# Editing a minibinder against a Peptidase A2 domain-containing protein

A lone histidine stands out among the hydrophobic and acidic side chains of this site on a Peptidase A2 domain-containing protein from Odoribacteraceae. Every structure and outcome here is predicted, and none rests on a binding measurement.

Target: MRKKNTGPITVPIEKVELEDHSYHILVAVEINGIAGDMIIDTGASVTVADRQLFPRFEEPEEAVKIQSGSITGEIKDVQVMHTESFQIGSIQLQEMCIALIDLDYVNKMYKKHLNRKVIGLLGSDFCIRHGIIIDYPHLTLTISQQD

Starting binder, 83 residues: HRRLTRRERQVQIVLEAARERLAELAKRLRVSAFEVQIISARRNEFWAAARSVDDGRLYLLKVILEGEGPDRKVQLFMLDLSQ

Co-folded model of the target and the binder:
């Protein structure tokens, strides 16, 4: 195992068809020891994880309000987590900052069809940072940049 | 005229650096203005919540600043939280 090498790493992905004949791409990951699938969602700009699976998150730094009084209540239901570990294939990525949102709507869909646990969405921020290449004919994902 | 806290100064730097990107986003979303609250800031990575003043839609923004000074590169990522 060459795992001190920074060369590209290729992992398998799975194409799944949903009820409306749309297709999603799943990749297996492990975040803070919790294994599951992430949906590769290039329409979502930001990578997120399921808040219900990560209840011990870091509290955000004190927020600075730009336009107080104009916001009805604080926006405190949006939280971020700095991962302790993020593993995809044979790669352990450095500490990442991931948003936590409720993914019940996603998991209702996937439980019905696949008996699978979706733990998050990989957004374009992840894909751009890591030089992601998706090979649909071979159902693989290549990670070109690990840092 | 008031003195900004260290945190407020950091926020102003981020918002100023991201001004063009934020304007492009507002135009694309047909939003008159955002109410923005910074959620997290570490090193060069900043997370913010933005609420449209027009209809209250909530967006999560991630701003990455690479480099320093006027040649700083700015990346803006967005997720619509209203669904």
């Amino acid at each position: 195992m060459r795992k001190k090498n920074t060369g590209p790493i290729t992992v398998p992905i799975e194409k799944v068809e949903l009820e409306d004949h749309s297709y999603h791409i799943l990749v297996a990951v492990e975040i803070n020891g919790i294994a599951g699938d992430m949906i590769i969602d290039t329409g979502a700009s930001v990578t997120v994880a399921d808040r219900q699976l990560f209840p011990r998150f870091e509290e955000p730094e004190e927020a600075v309000k730009i336009q107080s009084g104009s916001i009805t209540g604080e926006i405190k239901d949006v939280q971020v987590m700095h991962t302790e570990s993020f593993q995809i294939g044979s790669i352990q990525l450095q500490e990442m900052c991931i948003a936590l949102i409720d993914l019940d709507y996603v998991n209702k869909m996937y439980k019905k069809h696949l008996n699978r646990k979706v733990i998050g969405l990989l957004g374009s921020d992840f894909c751009i940072r890591h030089g992601i290449i998706i090979d649909y004919p071979h159902l693989t994902l290549t990670i070109s940049q690990q840092d | 005229h008031r003195r900004l806290t260290r945190r407020e100064r950091q926020v102003q730097i981020v918002l100023e650096a991201a001004r063009e990107r934020l304007a492009e986003l507002a135009k694309r979303l047909r939003v008159s203005a955002f109410e923005v609250q910074i959620i997290s800031a570490r090193r060069n990575e900043f997370w913010a919540a933005a609420r449209s003043v027009d209809d209250g839609r909530l967006y999560l923004l991630k701003v990455i600043l690479e480099g320093e000074g006027p040649d700083r590169k700015v990346q803006l990522f967005m997720l619509d939280l209203s669904q």

Each mutant edits the template, the best binder so far.

## 1. What do Arg28Glu and Val36Ala do?

Neither Arg28, in the binder's helix, nor Val36, in its first strand, steadily touches the target. The mutant ranks far higher and becomes the template. The new residues make no steady contact either, but binder Ser40, Arg42 and Leu60 gain contacts with the target's Val80, Cys97 and Val46, respectively. The benefit may be indirect, and neither edit can be credited alone.

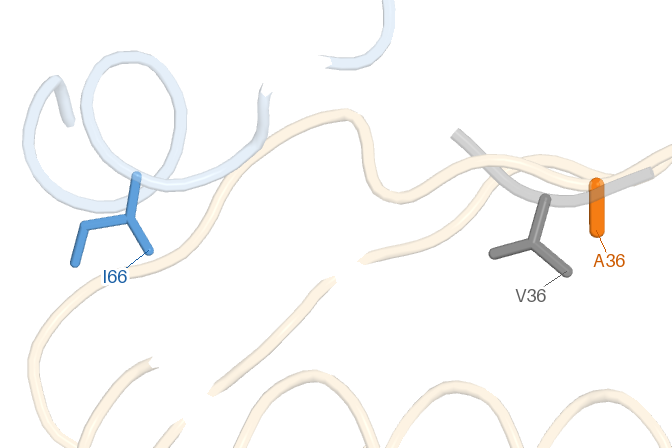
Val36Ala near the target's Ile66, with the old side chain gray, the new one orange and target residues blue. Throughout, dashed lines are the polar contacts of just the one model drawn; a bond that most other predictions lack is treated as absent in the text.

## 2. How does Ala48Val fare?

Ala48, in the second strand, has no steady target contact. The modelled interaction gets weaker. Valine adds no contact, while binder Arg42 loses the target's Pro60, Glu95 and Cys97. The branched side chain may disturb how the sheet sits.

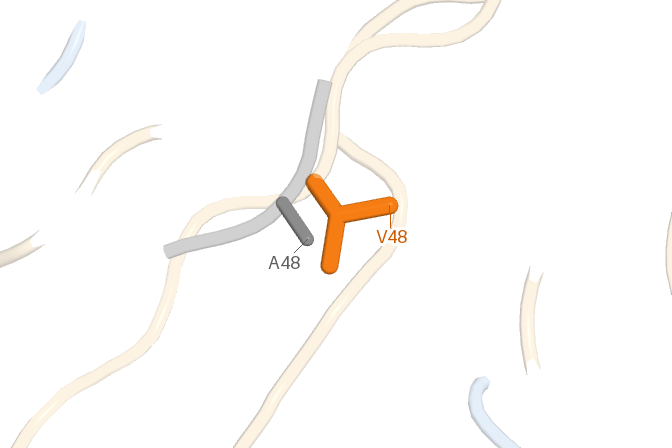
Ala48Val, with no target residue near enough to draw.

## 3. What follows from Arg7Ser?

From the helix, Arg7 forms a salt bridge with the target's Glu62. By the model, the mutant is far less likely to bind. Serine, short and uncharged, makes no steady contact, so losing the charge pair is the likely cost.

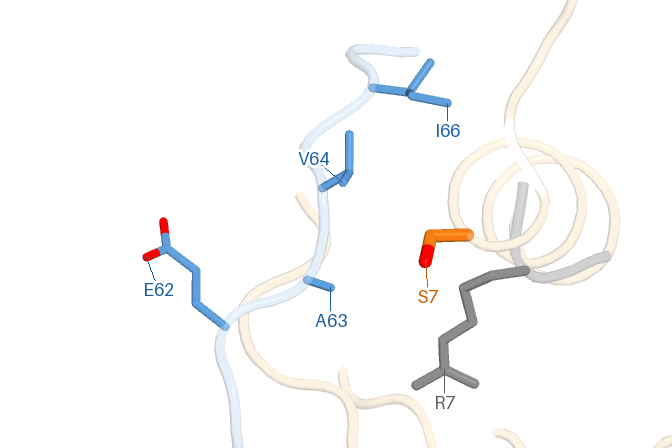
Arg7Ser beside the target's Glu62, Ala63, Val64 and Ile66.

## 4. What is the effect of Lys62Arg?

Lys62, in the third strand, lies against the target's Asp125 and forms a salt bridge with it. This mutant ranks far lower. Arginine keeps the bridge but packs against the target's Val46 instead, and binder Arg42 loses the target's Pro60 and His82. Charge alone seems insufficient, and the broader arginine tip may fit poorly.

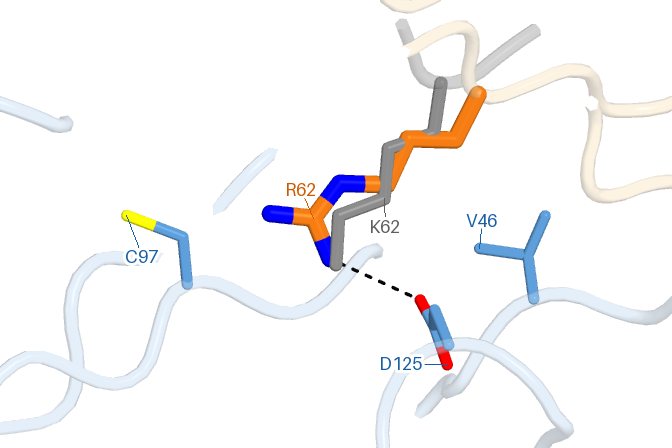
Lys62Arg with the target's Val46, Cys97 and Asp125.

## 5. What about Arg43Tyr with Gln75Phe?

Arg43, in a loop, grazes the target's Glu62, and Gln75, in the fourth strand, grazes the target's Ile128. The modelled interaction gets much weaker. The binder shifts, with tyrosine just reaching the target's Glu95 and phenylalanine finding no steady partner. Either ring could be responsible.

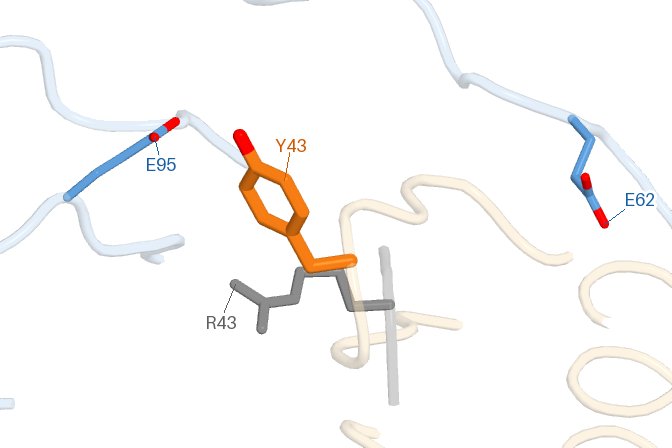
Arg43Tyr near the target's Glu62 and Glu95.

## 6. How does Arg42Lys compare?

Arg42, in the first strand, rests against the target's Pro60, His82 and Cys97 and forms a salt bridge with its Glu95. The ranking falls sharply. Lysine keeps the bridge and the histidine contact but loses the other two, suggesting that arginine's flat guanidinium group supplies packing as well as charge.

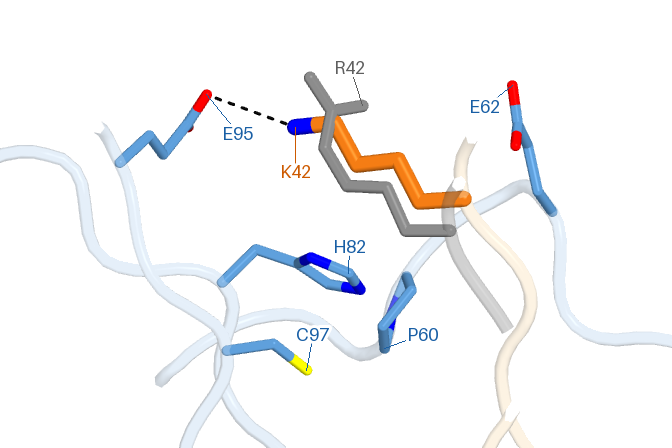
Arg42Lys among the target's Pro60, Glu62, His82, Glu95 and Cys97.

## 7. What do Leu58Phe and Gln83Asn bring?

Leu58, in the third strand, brushes the target's Val78, while the terminal Gln83 brushes the target's Asp102. The model makes this mutant less likely to bind. Phenylalanine packs against the target's Ile75 and Val78, asparagine has no steady contact, and binder Arg42 and Leu60 each lose a partner. Those losses may outweigh the ring's gains, though the edits cannot be separated.

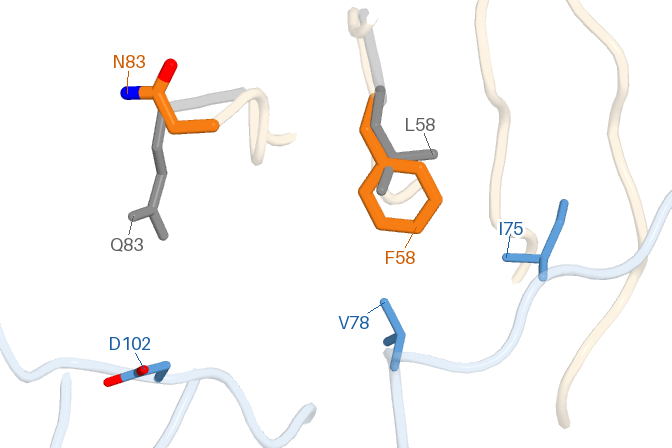
Leu58Phe and Gln83Asn with the target's Ile75, Val78 and Asp102.

## 8. Where does Ile39Leu lead?

Ile39, in the first strand, sits against the target's Val78. The mutant ranks lower. Leucine meets the target's Val80 instead, the binder shifts, and its Arg42 loses the target's Pro60 and Cys97. Isoleucine's branching near the backbone probably helps hold the strand in place.

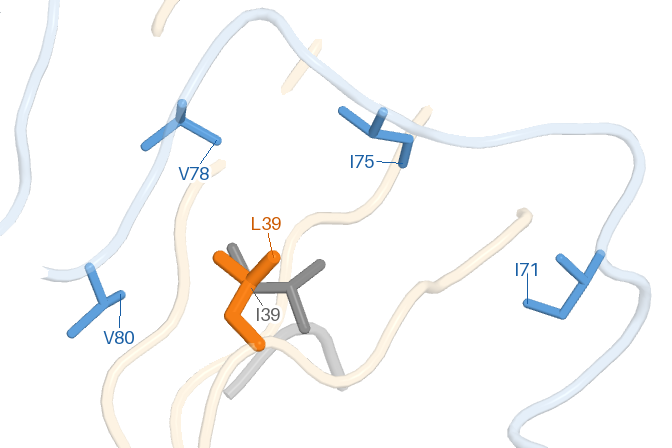
Ile39Leu near the target's Ile71, Ile75, Val78 and Val80.

## 9. What happens with Arg43Gly?

Loop residue Arg43 only skims the target's Glu62. The modelled interaction gets stronger, and this mutant becomes the template. Glycine makes no steady contact, so the contacts do not explain the gain. Its backbone freedom may ease the turn after binder Arg42.

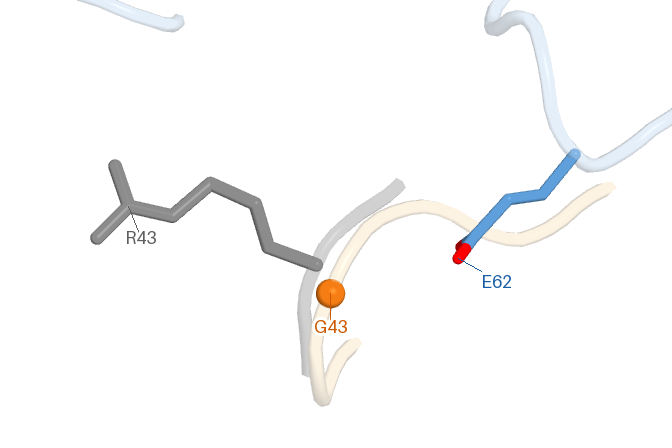
Arg43Gly beside the target's Glu62.

## 10. How do Val11Ala and Ala48Val fare together?

Val11, in the helix, touches the target's Ile66, while Ala48 has no steady partner. The mutant is far less likely to bind, by the model. Ala11 meets the target's Val64 and Gln67 instead, Val48 gains nothing, and binder Leu58, Leu60 and Leu81 lose hydrophobic contacts. Ala48Val is a suspect, having already ranked lower alone on the previous template.

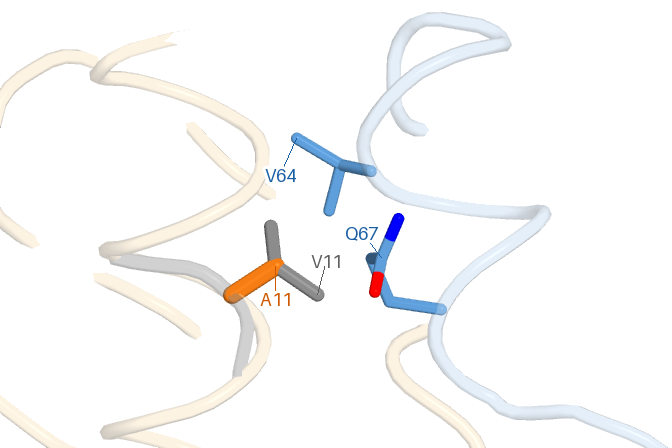
Val11Ala near the target's Val64 and Gln67, with the old binder laid onto the new pose.

## 11. What comes of Gly43Asn with Gln83Trp?

Gly43 has no steady contact, and Gln83 now lies against the target's Tyr105. The ranking is about the same, and the template stays. Asparagine grazes the target's Glu62, while tryptophan spreads over its Ile101, Tyr105 and Val106. The extra packing may add little, or the edits may offset each other.

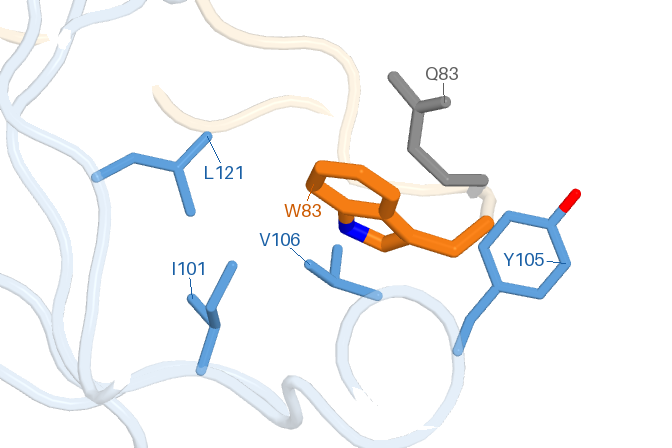
Gln83Trp with the target's Ile101, Tyr105, Val106 and Leu121.

## 12. What does Val11Ala do alone?

The template's Val11 packs against the target's Ile66. The modelled interaction hardly changes, and the edit is not kept. Alanine still reaches that residue, so valine's extra methyl groups seem dispensable. This points to Ala48Val, or the combination, as the problem in mutant 10.

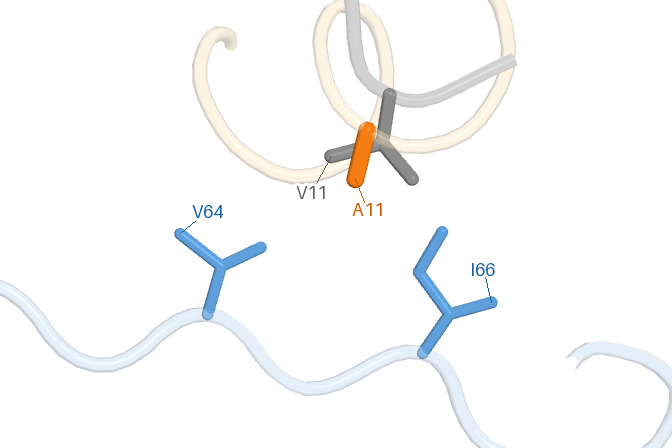
Val11Ala beside the target's Val64 and Ile66.

## 13. And Val11Ala with Ser40Ala?

Val11 touches the target's Ile66, and Ser40, in the first strand, touches the target's Val80. This mutant ranks higher, and both edits enter the template. The alanines keep those contacts. Binder Gln37 gains a hydrogen bond to the backbone of the target's Ile75, binder Arg51 a salt bridge with the target's Asp77, and binder Leu81 a contact with the target's Val78. Since Val11Ala alone changes little, Ser40Ala probably drives the gain, perhaps because a methyl group suits the neighboring valine better than a hydroxyl does.

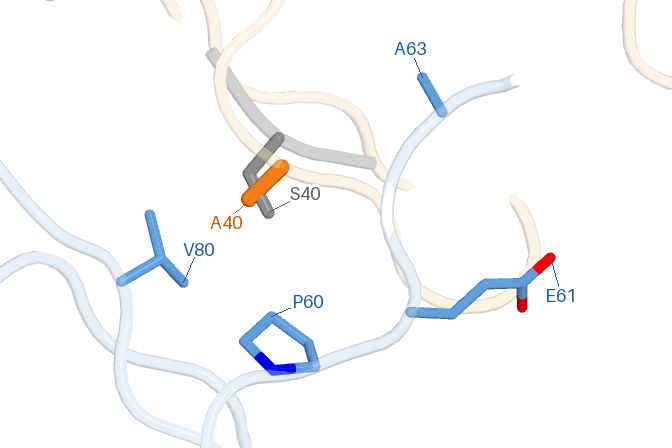
Ser40Ala with the target's Pro60, Glu61, Ala63 and Val80.

## 14. What do Ala41Val and Leu60Phe change?

Ala41, in the first strand, brushes the target's Pro60 and Glu62. Leu60, in the third, packs against the target's Val46 and Val78. The modelled interaction becomes much weaker. Valine still only grazes the target, while phenylalanine trades the target's Val46 for Val80 and Ala99. Binder Gln37 loses its hydrogen bond and Arg51 its salt bridge, so added bulk at either position may displace the sheet.

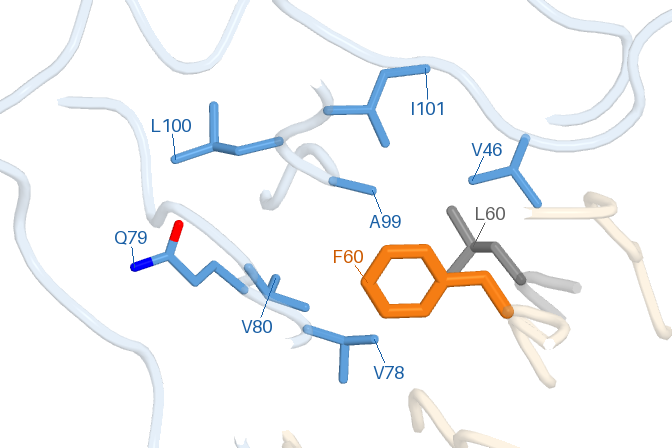
Leu60Phe among target residues including Val46, Val78, Val80 and Ala99.

## 15. How about Ala41Leu with Phe77Leu?

Ala41 lightly touches the target's Pro60 and Glu62, while Phe77, in the fourth strand, nestles against the target's Ser45, Ser124, Asp125 and Ile128. The mutant ranks far lower. The model cannot place it confidently, so no new contacts can be read. Losing the ring, crowding position 41, or both could be the cause.

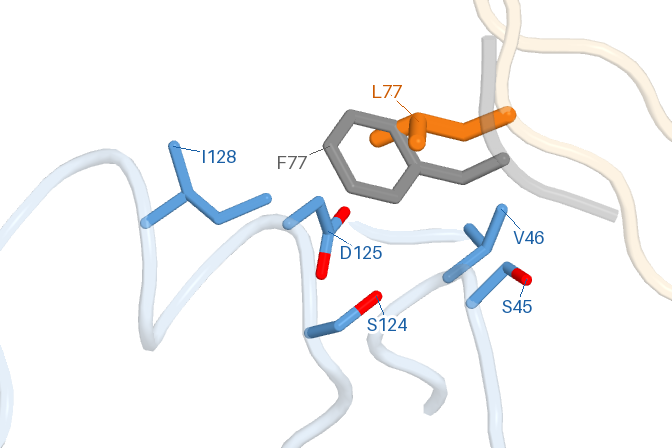
Phe77Leu with the target's Ser45, Val46, Ser124, Asp125 and Ile128.

## 16. What results from Arg42Phe and Gly43Arg?

Arg42 hydrogen-bonds to the target's His82, packs against it and Cys97, and pairs with its Glu95. Gly43 has no steady contact. Predicted binding becomes far less likely. The binder shifts, phenylalanine lands on the target's Val46, Val78 and Ala99, and the new arginine finds no steady partner. Phenylalanine cannot replace the polar bonds, and the second edit undoes an earlier gain, so both may contribute.

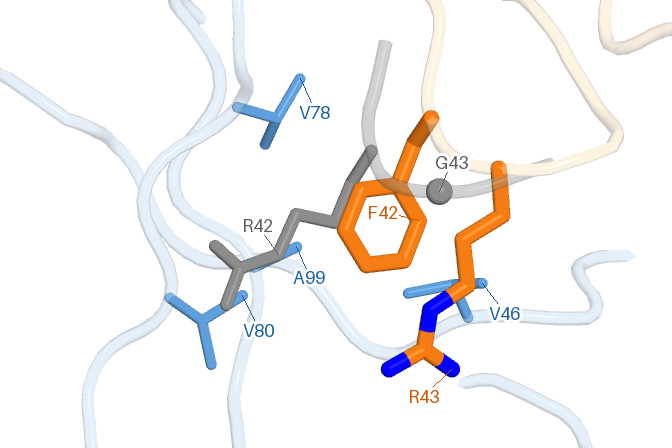
Arg42Phe and Gly43Arg with the target's Val46, Val78, Val80 and Ala99, the old binder laid onto the new pose.

## What does this target want from a binder?

The best design is mutant 13, carrying Val11Ala, Arg28Glu, Val36Ala, Ser40Ala and Arg43Gly. It ranks far higher than the start, and its interface is predicted with confidence.

Final binder: HRRLTRRERQAQIVLEAARERLAELAKELRVSAFEAQIIAARGNEFWAAARSVDDGRLYLLKVILEGEGPDRKVQLFMLDLSQ

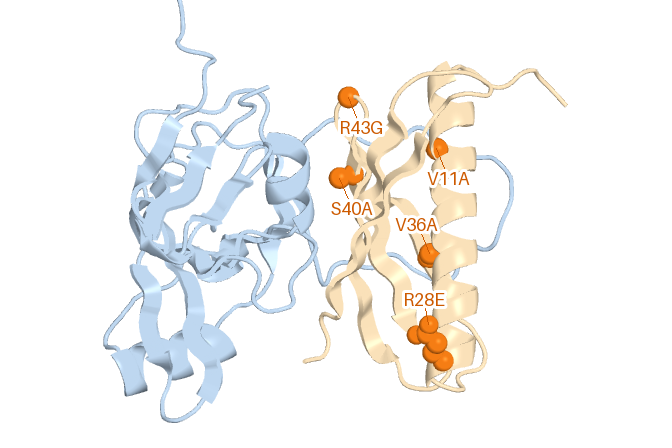
The final complex, with the target pale blue, the binder pale orange and side chains that differ from the start as orange spheres.

The predictions favor specific positive side chains facing the target's acids: binder Arg7 for Glu62, binder Lys62 for Asp125, and binder Arg42 for Glu95 and the nearby His82. Swapping lysine and arginine at 42 or 62 ranks far lower, even though the salt bridges survive.

They also favor a close hydrophobic fit over the target's Val46, Ile75, Val78 and Val80, supplied by binder Ile39, Ala40, Trp47, Ala49, Leu60, Leu79 and Leu81. Binder Gln37 and Arg51 add polar bonds, and Phe77 covers the patch around the target's Ile128, though none of these three is tested alone.

Small residues suit binder positions 40, 43 and 48, and alanine suffices at 11. The predictions argue against leucine at 39 and valine at 48. Added bulk at 41, 58, 60 or 75 also looks unpromising, although that evidence comes only from paired edits.